# Shaping a minibinder for a Christiangramia protein

The target is a collagen triple helix repeat-containing protein from Christiangramia, possibly a single domain of it: MKRILSLIVLTSLFFISCSSDGERGPQGPPGEDGVNIVGQAFEVTDVNFNAPEYSIFAEFPASIEVLPSDSVLVYWLEDVDDNGNDIWSLIPQTIYFDDGQFQYTYNHTDFDVNIFLQGNIDLATLGDRYAQDQVFKVVILPVDYTANATIDVSSYQSLKNTVNIKESNIKATARQ

The starting design is a 63-residue minibinder: LERLYRAFLELKDRLIALATEELRRRGLGTEPNITRAVVRISQAIYDAYEIVAARVRRILNGQ

A model of the two together, with the target as the first chain:
Amino acid sequence: MKRILSLIVLTSLFFISCSSDGERGPQGPPGEDGVNIVGQAFEVTDVNFNAPEYSIFAEFPASIEVLPSDSVLVYWLEDVDDNGNDIWSLIPQTIYFDDGQFQYTYNHTDFDVNIFLQGNIDLATLGDRYAQDQVFKVVILPVDYTANATIDVSSYQSLKNTVNIKESNIKATARQ
Amino acid sequence: LERLYRAFLELKDRLIALATEELRRRGLGTEPNITRAVVRISQAIYDAYEIVAARVRRILNGQ
């Protein structure tokens, strides 16, 4: 249990931190509604998937503490609609063509995320529409939130409405 | 087709530069706004290239 004093939003909106009692003894959730639970997010921009690896690494910003128990989710910026709304798709995400498919997918450590392509097509034939100038959003959540059936992580918009997410504008550096 | 693709990439870069300049001139040149402009312009250019390249290939192959 290495949680720094963080705040929990949804069903934990009833996480009443006894601020008077917190002075009397250690208490796990000291927080108040919305303020005591912070999910953290950063964007990986200018992502280019090139031969032979079709893979990039992004280090977590130094301002973000990632615990071994945290969940790491990654969303692909699939499109921006005519009103300027971001369309985020949770990865792994498969893109289907008439002659095969590829997938955006990822793995991570406590320190970085690896985002990469794989599929049953020759990735060298993949159009730059999918391989160049891509953007991903990386979201770090305490494991309790990803195990909670009332939190829908499949939609980034839904997640933002139910969990306080601290977003960072730090560009992640792609590394091979 | 290589010269054609290079022309599309030059257009992409030029359009991104113009869009970025206009965003900054209006006081809207935040990093999120520029990133979204880049994505929108890049997607449009890549899509347009594929349409044009497909038609050129048909002609070259005798359709």
């Amino acid at each position: 249990m290495k949680r720094i004093l963080s705040l929990i939003v949804l069903t934990s909106l009833f996480f009443i931190s006894c601020s008077s009692d917190g002075e009397r003894g250690p208490q796990g959730p000291p927080g108040e509604d919305g303020v005591n639970i912070v999910g953290q997010a950063f964007e990986v921009t200018d992502v280019n998937f090139n031969a032979p690896e079709y893979s990039i690494f992004a280090e977590f910003p130094a301002s973000i503490e990632v615990l071994p128990s945290d969940s790491v989710l990654v969303y692909w910026l699939e499109d921006v609609d005519d009103n300027g709304n971001d369309i985020w798709s949770l990865i792994p995400q498969t893109i289907y063509f008439d002659d095969g498919q590829f997938q955006y997918t990822y793995n991570h450590t406590d320190f970085d995320v690896n985002i990469f392509l794989q599929g049953n097509i020759d990735l060298a034939t993949l159009g730059d529409r999918y391989a160049q100038d891509q953007v991903f959003k990386v979201v770090i959540l305490p494991v309790d939130y990803t195990a909670n059936a009332t939190i829908d992580v499949s939609s980034y918009q839904s997640l933002k409405n139910t969990v306080n997410i601290k977003e960072s504008n730090i560009k992640a550096t792609a590394r091979q | 087709l290589e010269r054609l693709y290079r022309a599309f990439l030059e257009l992409k870069d030029r359009l991104i530069a113009l869009a970025t300049e206009e965003l900054r001139r209006r006081g809207l040149g935040t990093e999120p706004n520029i990133t979204r402009a880049v994505v929108r312009i890049s997607q449009a250019i890549y899509d347009a290239y594929e349409i044009v390249a497909a038609r050129v290939r048909r002609i070259l192959n005798g359709q």

The site on the target combines strand residues, including E43, L77 to V80, D86 and V135, with helical D128 and R129 and a loop carrying Q132 to Q134. All structures and binding outcomes here are computed, not measured. Each step changes the parent, meaning the best binder so far.

## 1. What does E31->V do?

E31, on binder helix 2, only grazes target N169 and K171. Predicted binding is essentially unchanged, so the parent stays. The pose shifts, but valine makes the same faint contacts, suggesting that the charge contributes little here.

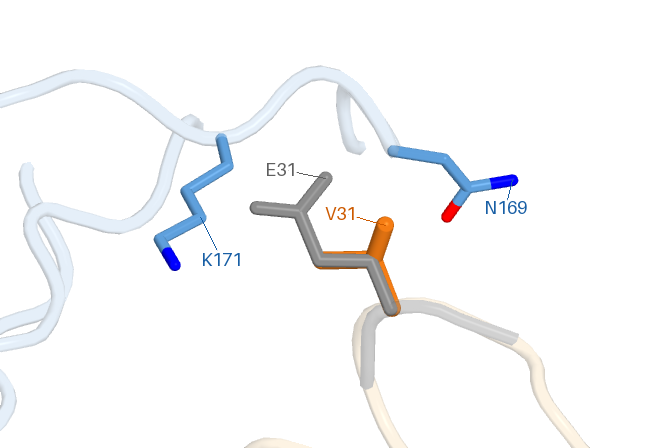
E31->V near target N169 and K171, with the old side chain gray, the new one orange and target residues blue. In every panel, a dashed line is a polar contact in that particular model; some don't hold up in repeat predictions, and the text doesn't count them.

## 2. How do K12->S and Q43->Y fare together?

K12, on binder helix 1, forms a salt bridge with target D133. Q43, on helix 2, hydrogen-bonds to the backbone of target E78 and rests against R129. The pair is predicted to weaken binding greatly and is dropped. No reliable pose emerges. Serine cannot keep the salt bridge and tyrosine may crowd its neighbors, but their effects cannot be separated.

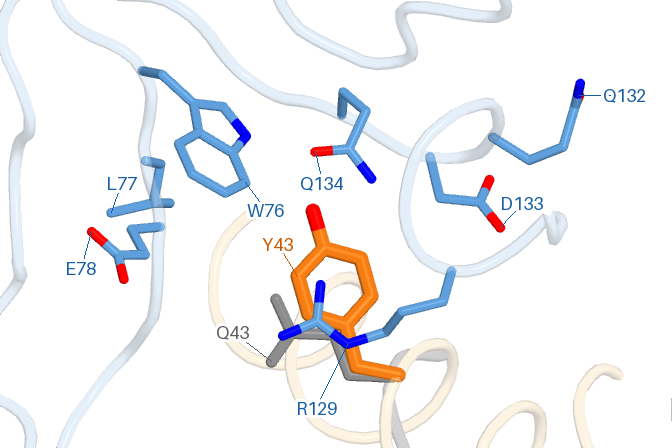
Q43->Y among target L77, E78, R129 and Q134.

## 3. What follows from R36->K?

R36, on helix 2, bridges target E43 and D86 and lies against V80, close to the like charge of K137. The result is a large predicted loss, and arginine stays. The variant's placement is uncertain. Lysine keeps the charge, so arginine's longer reach and broader hydrogen-bonding head may be what matters.

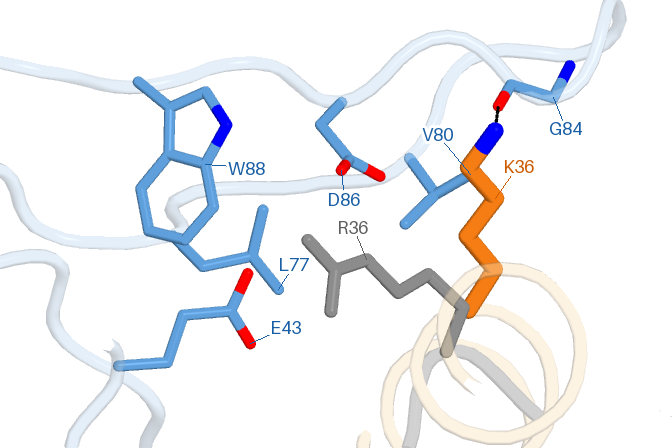
R36->K near target E43, V80 and D86.

## 4. What is the effect of Y46->F?

Y46, on helix 2, packs against target D128, R129 and Q132 and hydrogen-bonds to D133. Predicted binding holds level, and the parent is retained. Phenylalanine gives up the hydrogen bond but preserves the packing, so the ring probably matters more than the hydroxyl.

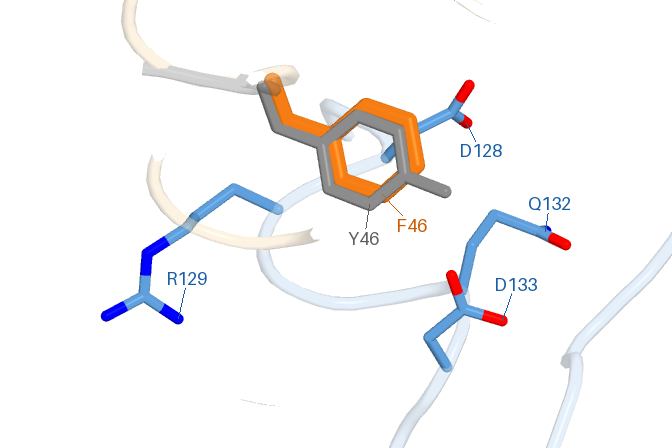
Y46->F beside target D128, R129, Q132 and D133.

## 5. What happens with T35->R and Q43->R?

T35, on helix 2, touches target T45 and V135, while Q43 meets the target's E78 backbone and R129. This variant is expected to be a stronger binder and becomes the parent.

In a shifted pose, R35 forms salt bridges with target E43 and D86 and packs against L77 and V135. Binder R36 gives up its bridge to target E43. R43 hydrogen-bonds to target Q134 and the backbone of L77 and E78, while resting against R129 despite their like charges. Long, positive hydrogen-bond donors plausibly suit this acidic surface, though neither change can be credited alone.

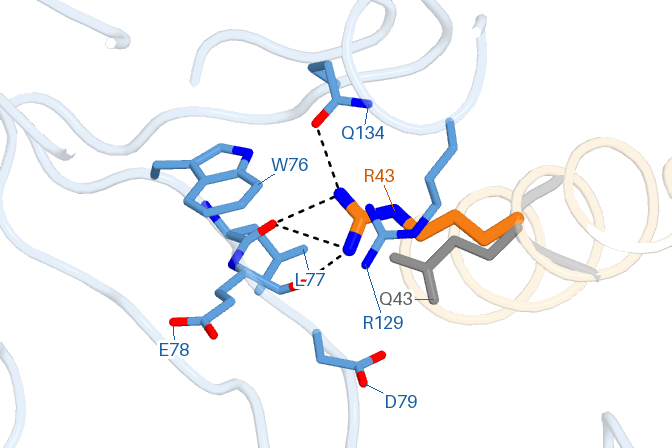
Q43->R among target L77, E78, R129 and Q134.

## 6. What comes of V39->F?

V39, on helix 2, sits against target L77. The change makes no appreciable difference to predicted binding and is not kept. The ring reaches target D79 and V80 as well, but binder R43 loses its hydrogen bonds to target L77 and Q134, which may cancel the benefit.

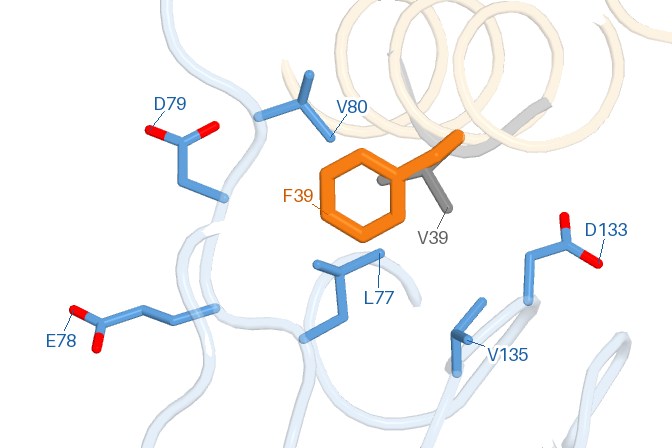
V39->F near target L77, D79 and V80.

## 7. How does K12->Q play out?

Binder K12 still pairs with target D133. Glutamine is predicted to diminish binding sharply, so lysine remains. The complex cannot be modelled with confidence. Glutamine is polar but neutral, which suggests that the salt bridge helps hold the binder in place.

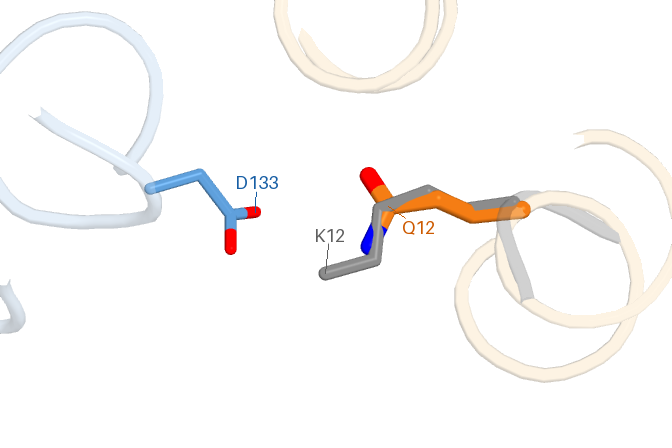
K12->Q beside target D133.

## 8. What about A37->K?

A37, on helix 2, has no consistent contact with the target. The variant is expected to be a much weaker binder and is set aside. Lysine finds no steady partner either. The pose moves, and binder Y5 and R35 lose their packing on target D128 and V135, respectively. The contacts do not explain why.

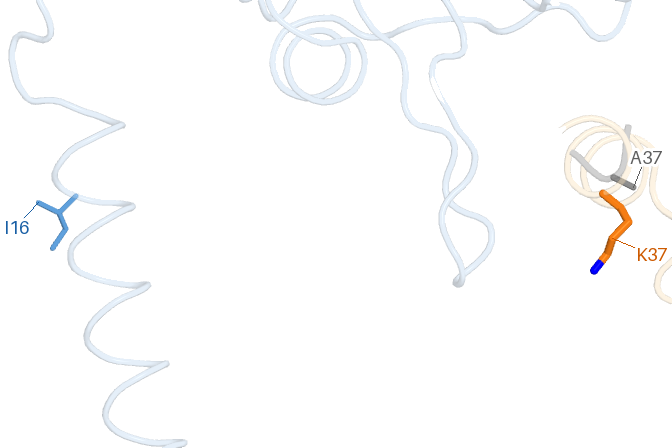
A37->K with target I16.

## 9. Where does R40->K lead?

In the parent, R40 on helix 2 packs against target F15 and V80, hydrogen-bonds to the D81 backbone and forms a salt bridge with D82. The change brings a predicted gain, making this the new parent.

K40 pairs with target D79 instead, and both packs against V80 and hydrogen-bonds to its backbone. Binder R35 adds packing on target T45 and W88, though it also nears the positive K137. The shorter lysine may fit this strand better and let the helix settle.

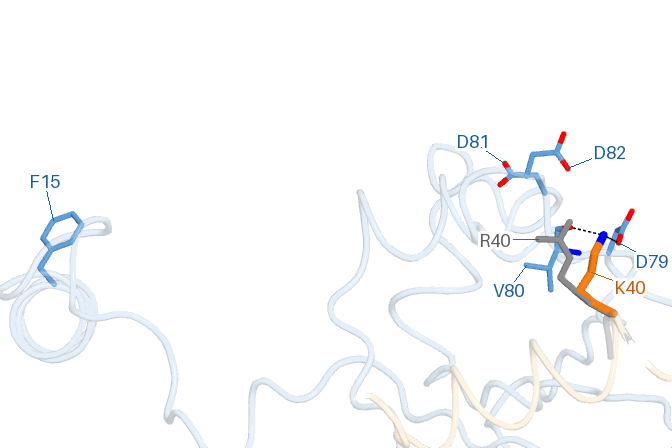
R40->K near target F15, D79, V80, D81 and D82.

## 10. What does K40->M do?

Binder K40 holds target D79 and V80. Methionine is predicted to weaken binding, so the parent keeps lysine. Only the V80 packing survives at this position, and in the shifted pose binder R35 leaves target T45 and W88. A similar shape apparently cannot replace the charged tip.

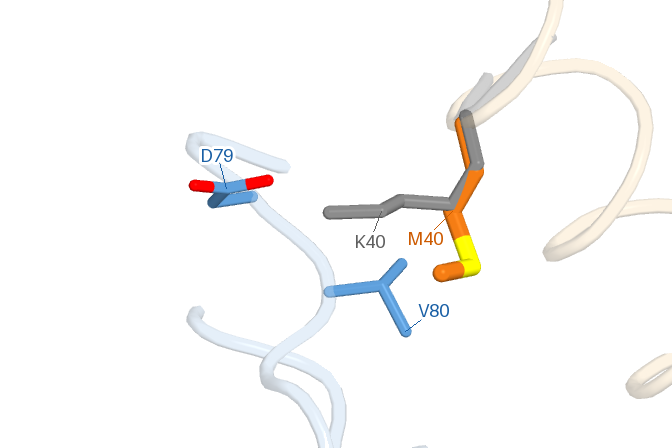
K40->M beside target D79 and V80.

## 11. How does E31->D fare?

Binder E31 now rests against target K171. A large predicted loss follows, with no dependable pose, and the change is discarded. Since valine is tolerated in step 1, albeit in an earlier parent, shortening alone is an unconvincing explanation. The contacts leave the cause open.

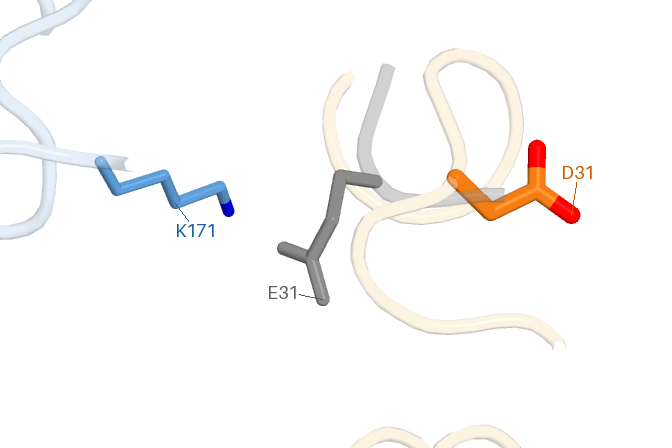
E31->D near target K171.

## 12. What follows from K12->R with R43->L?

Binder K12 bridges to target D133, and R43 hydrogen-bonds to target L77, E78 and Q134 while touching R129. Together the changes are predicted to diminish binding severely, and neither is kept.

R12 retains the salt bridge, whereas L43 keeps only the R129 packing. The pose shifts, and binder R35 loses target T45, W88 and V135. The missing hydrogen bonds are a plausible cause, but R12 may share the responsibility.

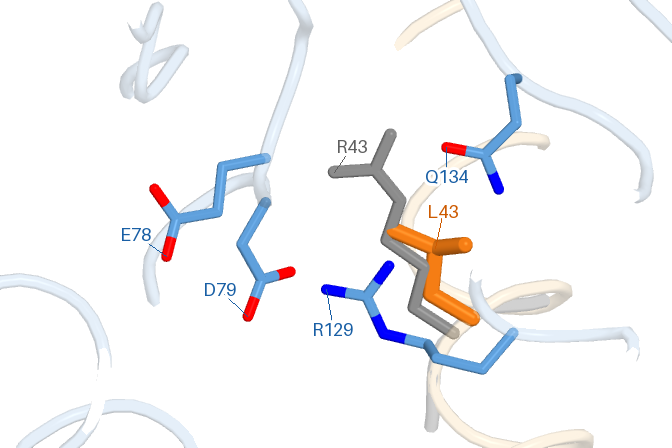
R43->L among target E78, D79, R129 and Q134.

## 13. What is the effect of V39->H and Y46->K?

Binder V39 touches target L77, and Y46 lies across target D128, R129 and Q132, with a hydrogen bond to D133. This variant is expected to be a far weaker binder, leaving the parent in place. Its pose is unreliable. Histidine puts a polar group beside a leucine, and lysine replaces a ring with a positive charge near target R129. Either could be costly.

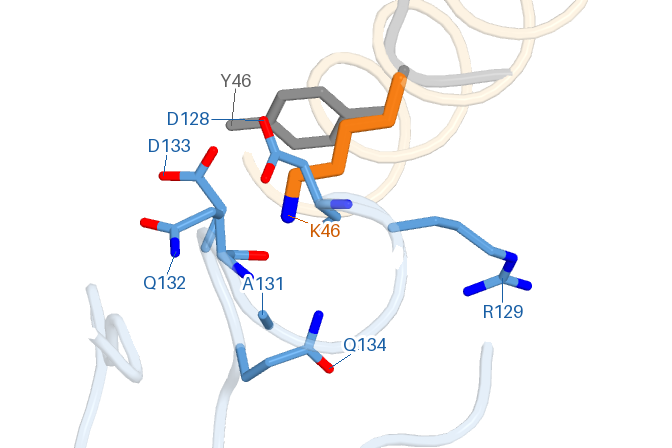
Y46->K near target D128, R129, Q132 and D133.

## 14. What comes of D47->Y?

D47, on helix 2, only brushes target R129 in this parent. Predicted binding stays about the same, and the change is not adopted. Tyrosine packs against R129 and binder E50 gains a salt bridge to it, while binder R35 loses target T45. The extra contacts seem to offer little net benefit.

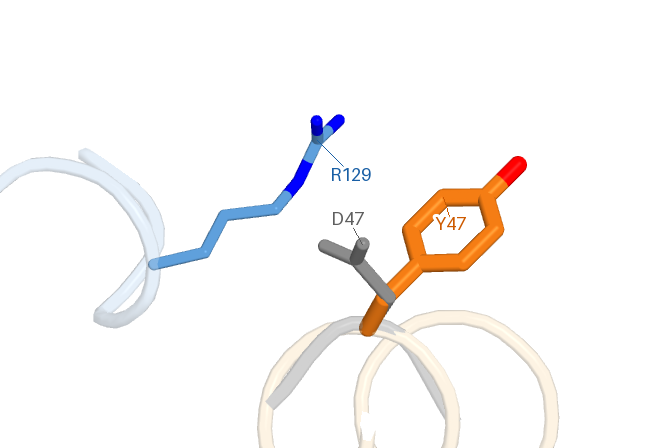
D47->Y beside target R129.

## 15. What happens with R36->V and D47->L?

Binder R36 pairs with target D86 and packs against V80, while D47 skims target R129. The combination gives a steep predicted loss and is dropped.

V36 touches target V80 and G84 but cannot form the salt bridge, and L47 remains marginal. The pose shifts, taking binder R35 off target T45, W88 and V135. Losing R36 is the likelier cause given step 3, although this pair does not isolate it.

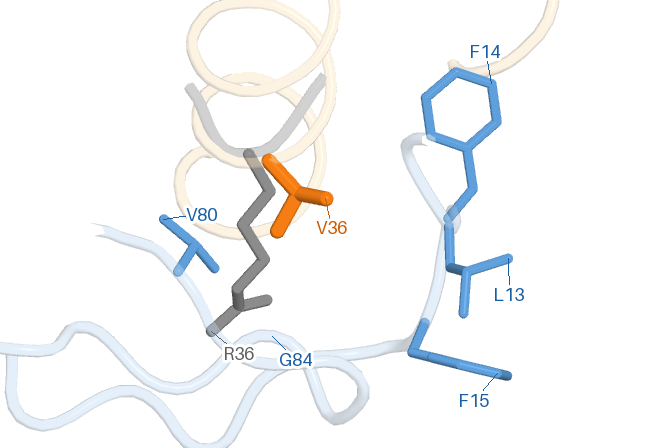
R36->V near target F15, V80 and G84.

## 16. How does Y46->M play out?

Binder Y46 spans target D128, R129, Q132 and D133. Methionine is predicted to weaken binding greatly, so tyrosine stays. M46 touches only D128, and binder Y5 loses its packing on that same target residue. With phenylalanine tolerated in step 4, the likely need is for a broad, flat ring.

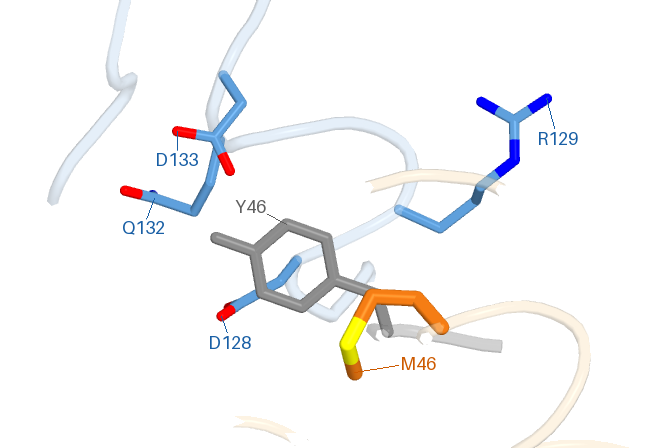
Y46->M beside target D128, R129, Q132 and D133.

## 17. Where does K12->M lead?

The parent's K12 forms its salt bridge with target D133. The variant is expected to be a much weaker binder and is not kept. Methionine hardly reaches D133, the pose moves, and binder R35 loses much of its packing. As with glutamine, the missing positive charge is the probable reason.

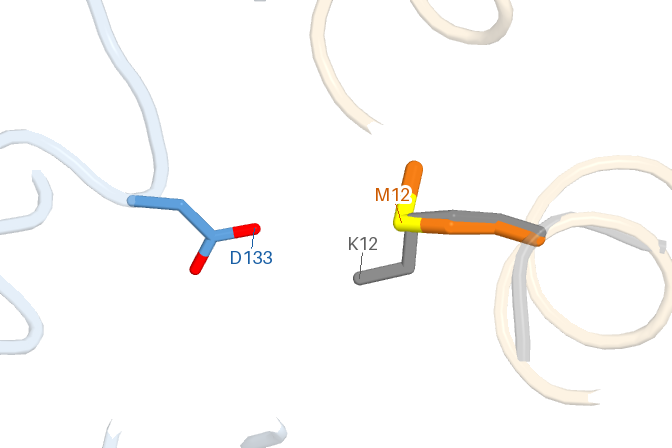
K12->M near target D133.

## 18. What does R35->M do?

Binder R35 bridges target E43 and D86 and packs against T45, L77, W88 and V135. The outcome is a large predicted loss, so the parent stands. Methionine touches only T45. Binder R36 picks up target E43 and L77, apparently without making up the difference. Position 35 seems to need arginine's combination of reach and charge.

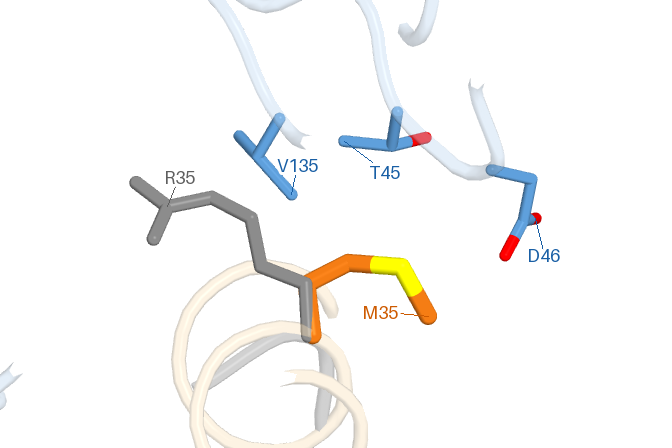
R35->M near target T45, D46 and V135.

## What does this target want from a binder?

The best design is the one from step 9: LERLYRAFLELKDRLIALATEELRRRGLGTEPNIRRAVVKISRAIYDAYEIVAARVRRILNGQ

It carries T35->R, R40->K and Q43->R, has a confidently modelled interface, and is expected to be a much stronger binder than the starting design.

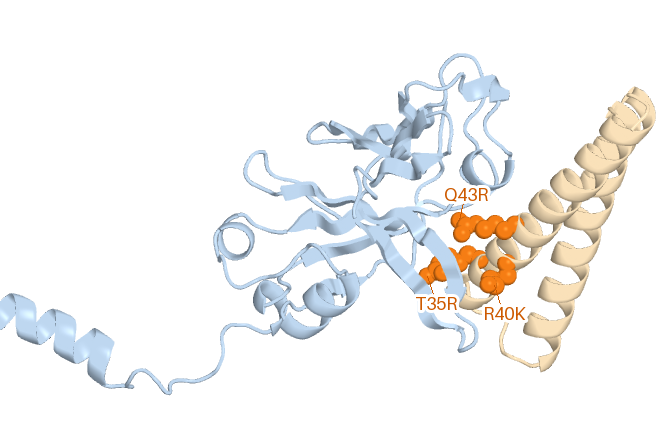
The final complex, with the target pale blue, the binder pale orange and side chains that differ from the start as orange spheres.

The predictions favor positive side chains placed against the target's acids: binder K12 at target D133, R35 at E43 and D86, R36 at D86, and K40 at D79. The kind of positive residue matters too, with arginine preferred at binder position 36 and lysine at 40. They also favor an aromatic ring at 46, across target D128, R129 and Q132. A long hydrogen-bond donor at 43, facing the target's L77 and E78 backbone, looks useful, though it is never tested alone.

Binder position 39 accepts valine or phenylalanine against target L77, and 47 accepts aspartate or tyrosine, with no predicted gain from the larger residue. The predictions argue against neutral replacements at 12, 35 and 40, and against losing the ring at 46. They also disfavor aspartate at 31 and lysine at 37, so even positions with little target contact are not free to vary.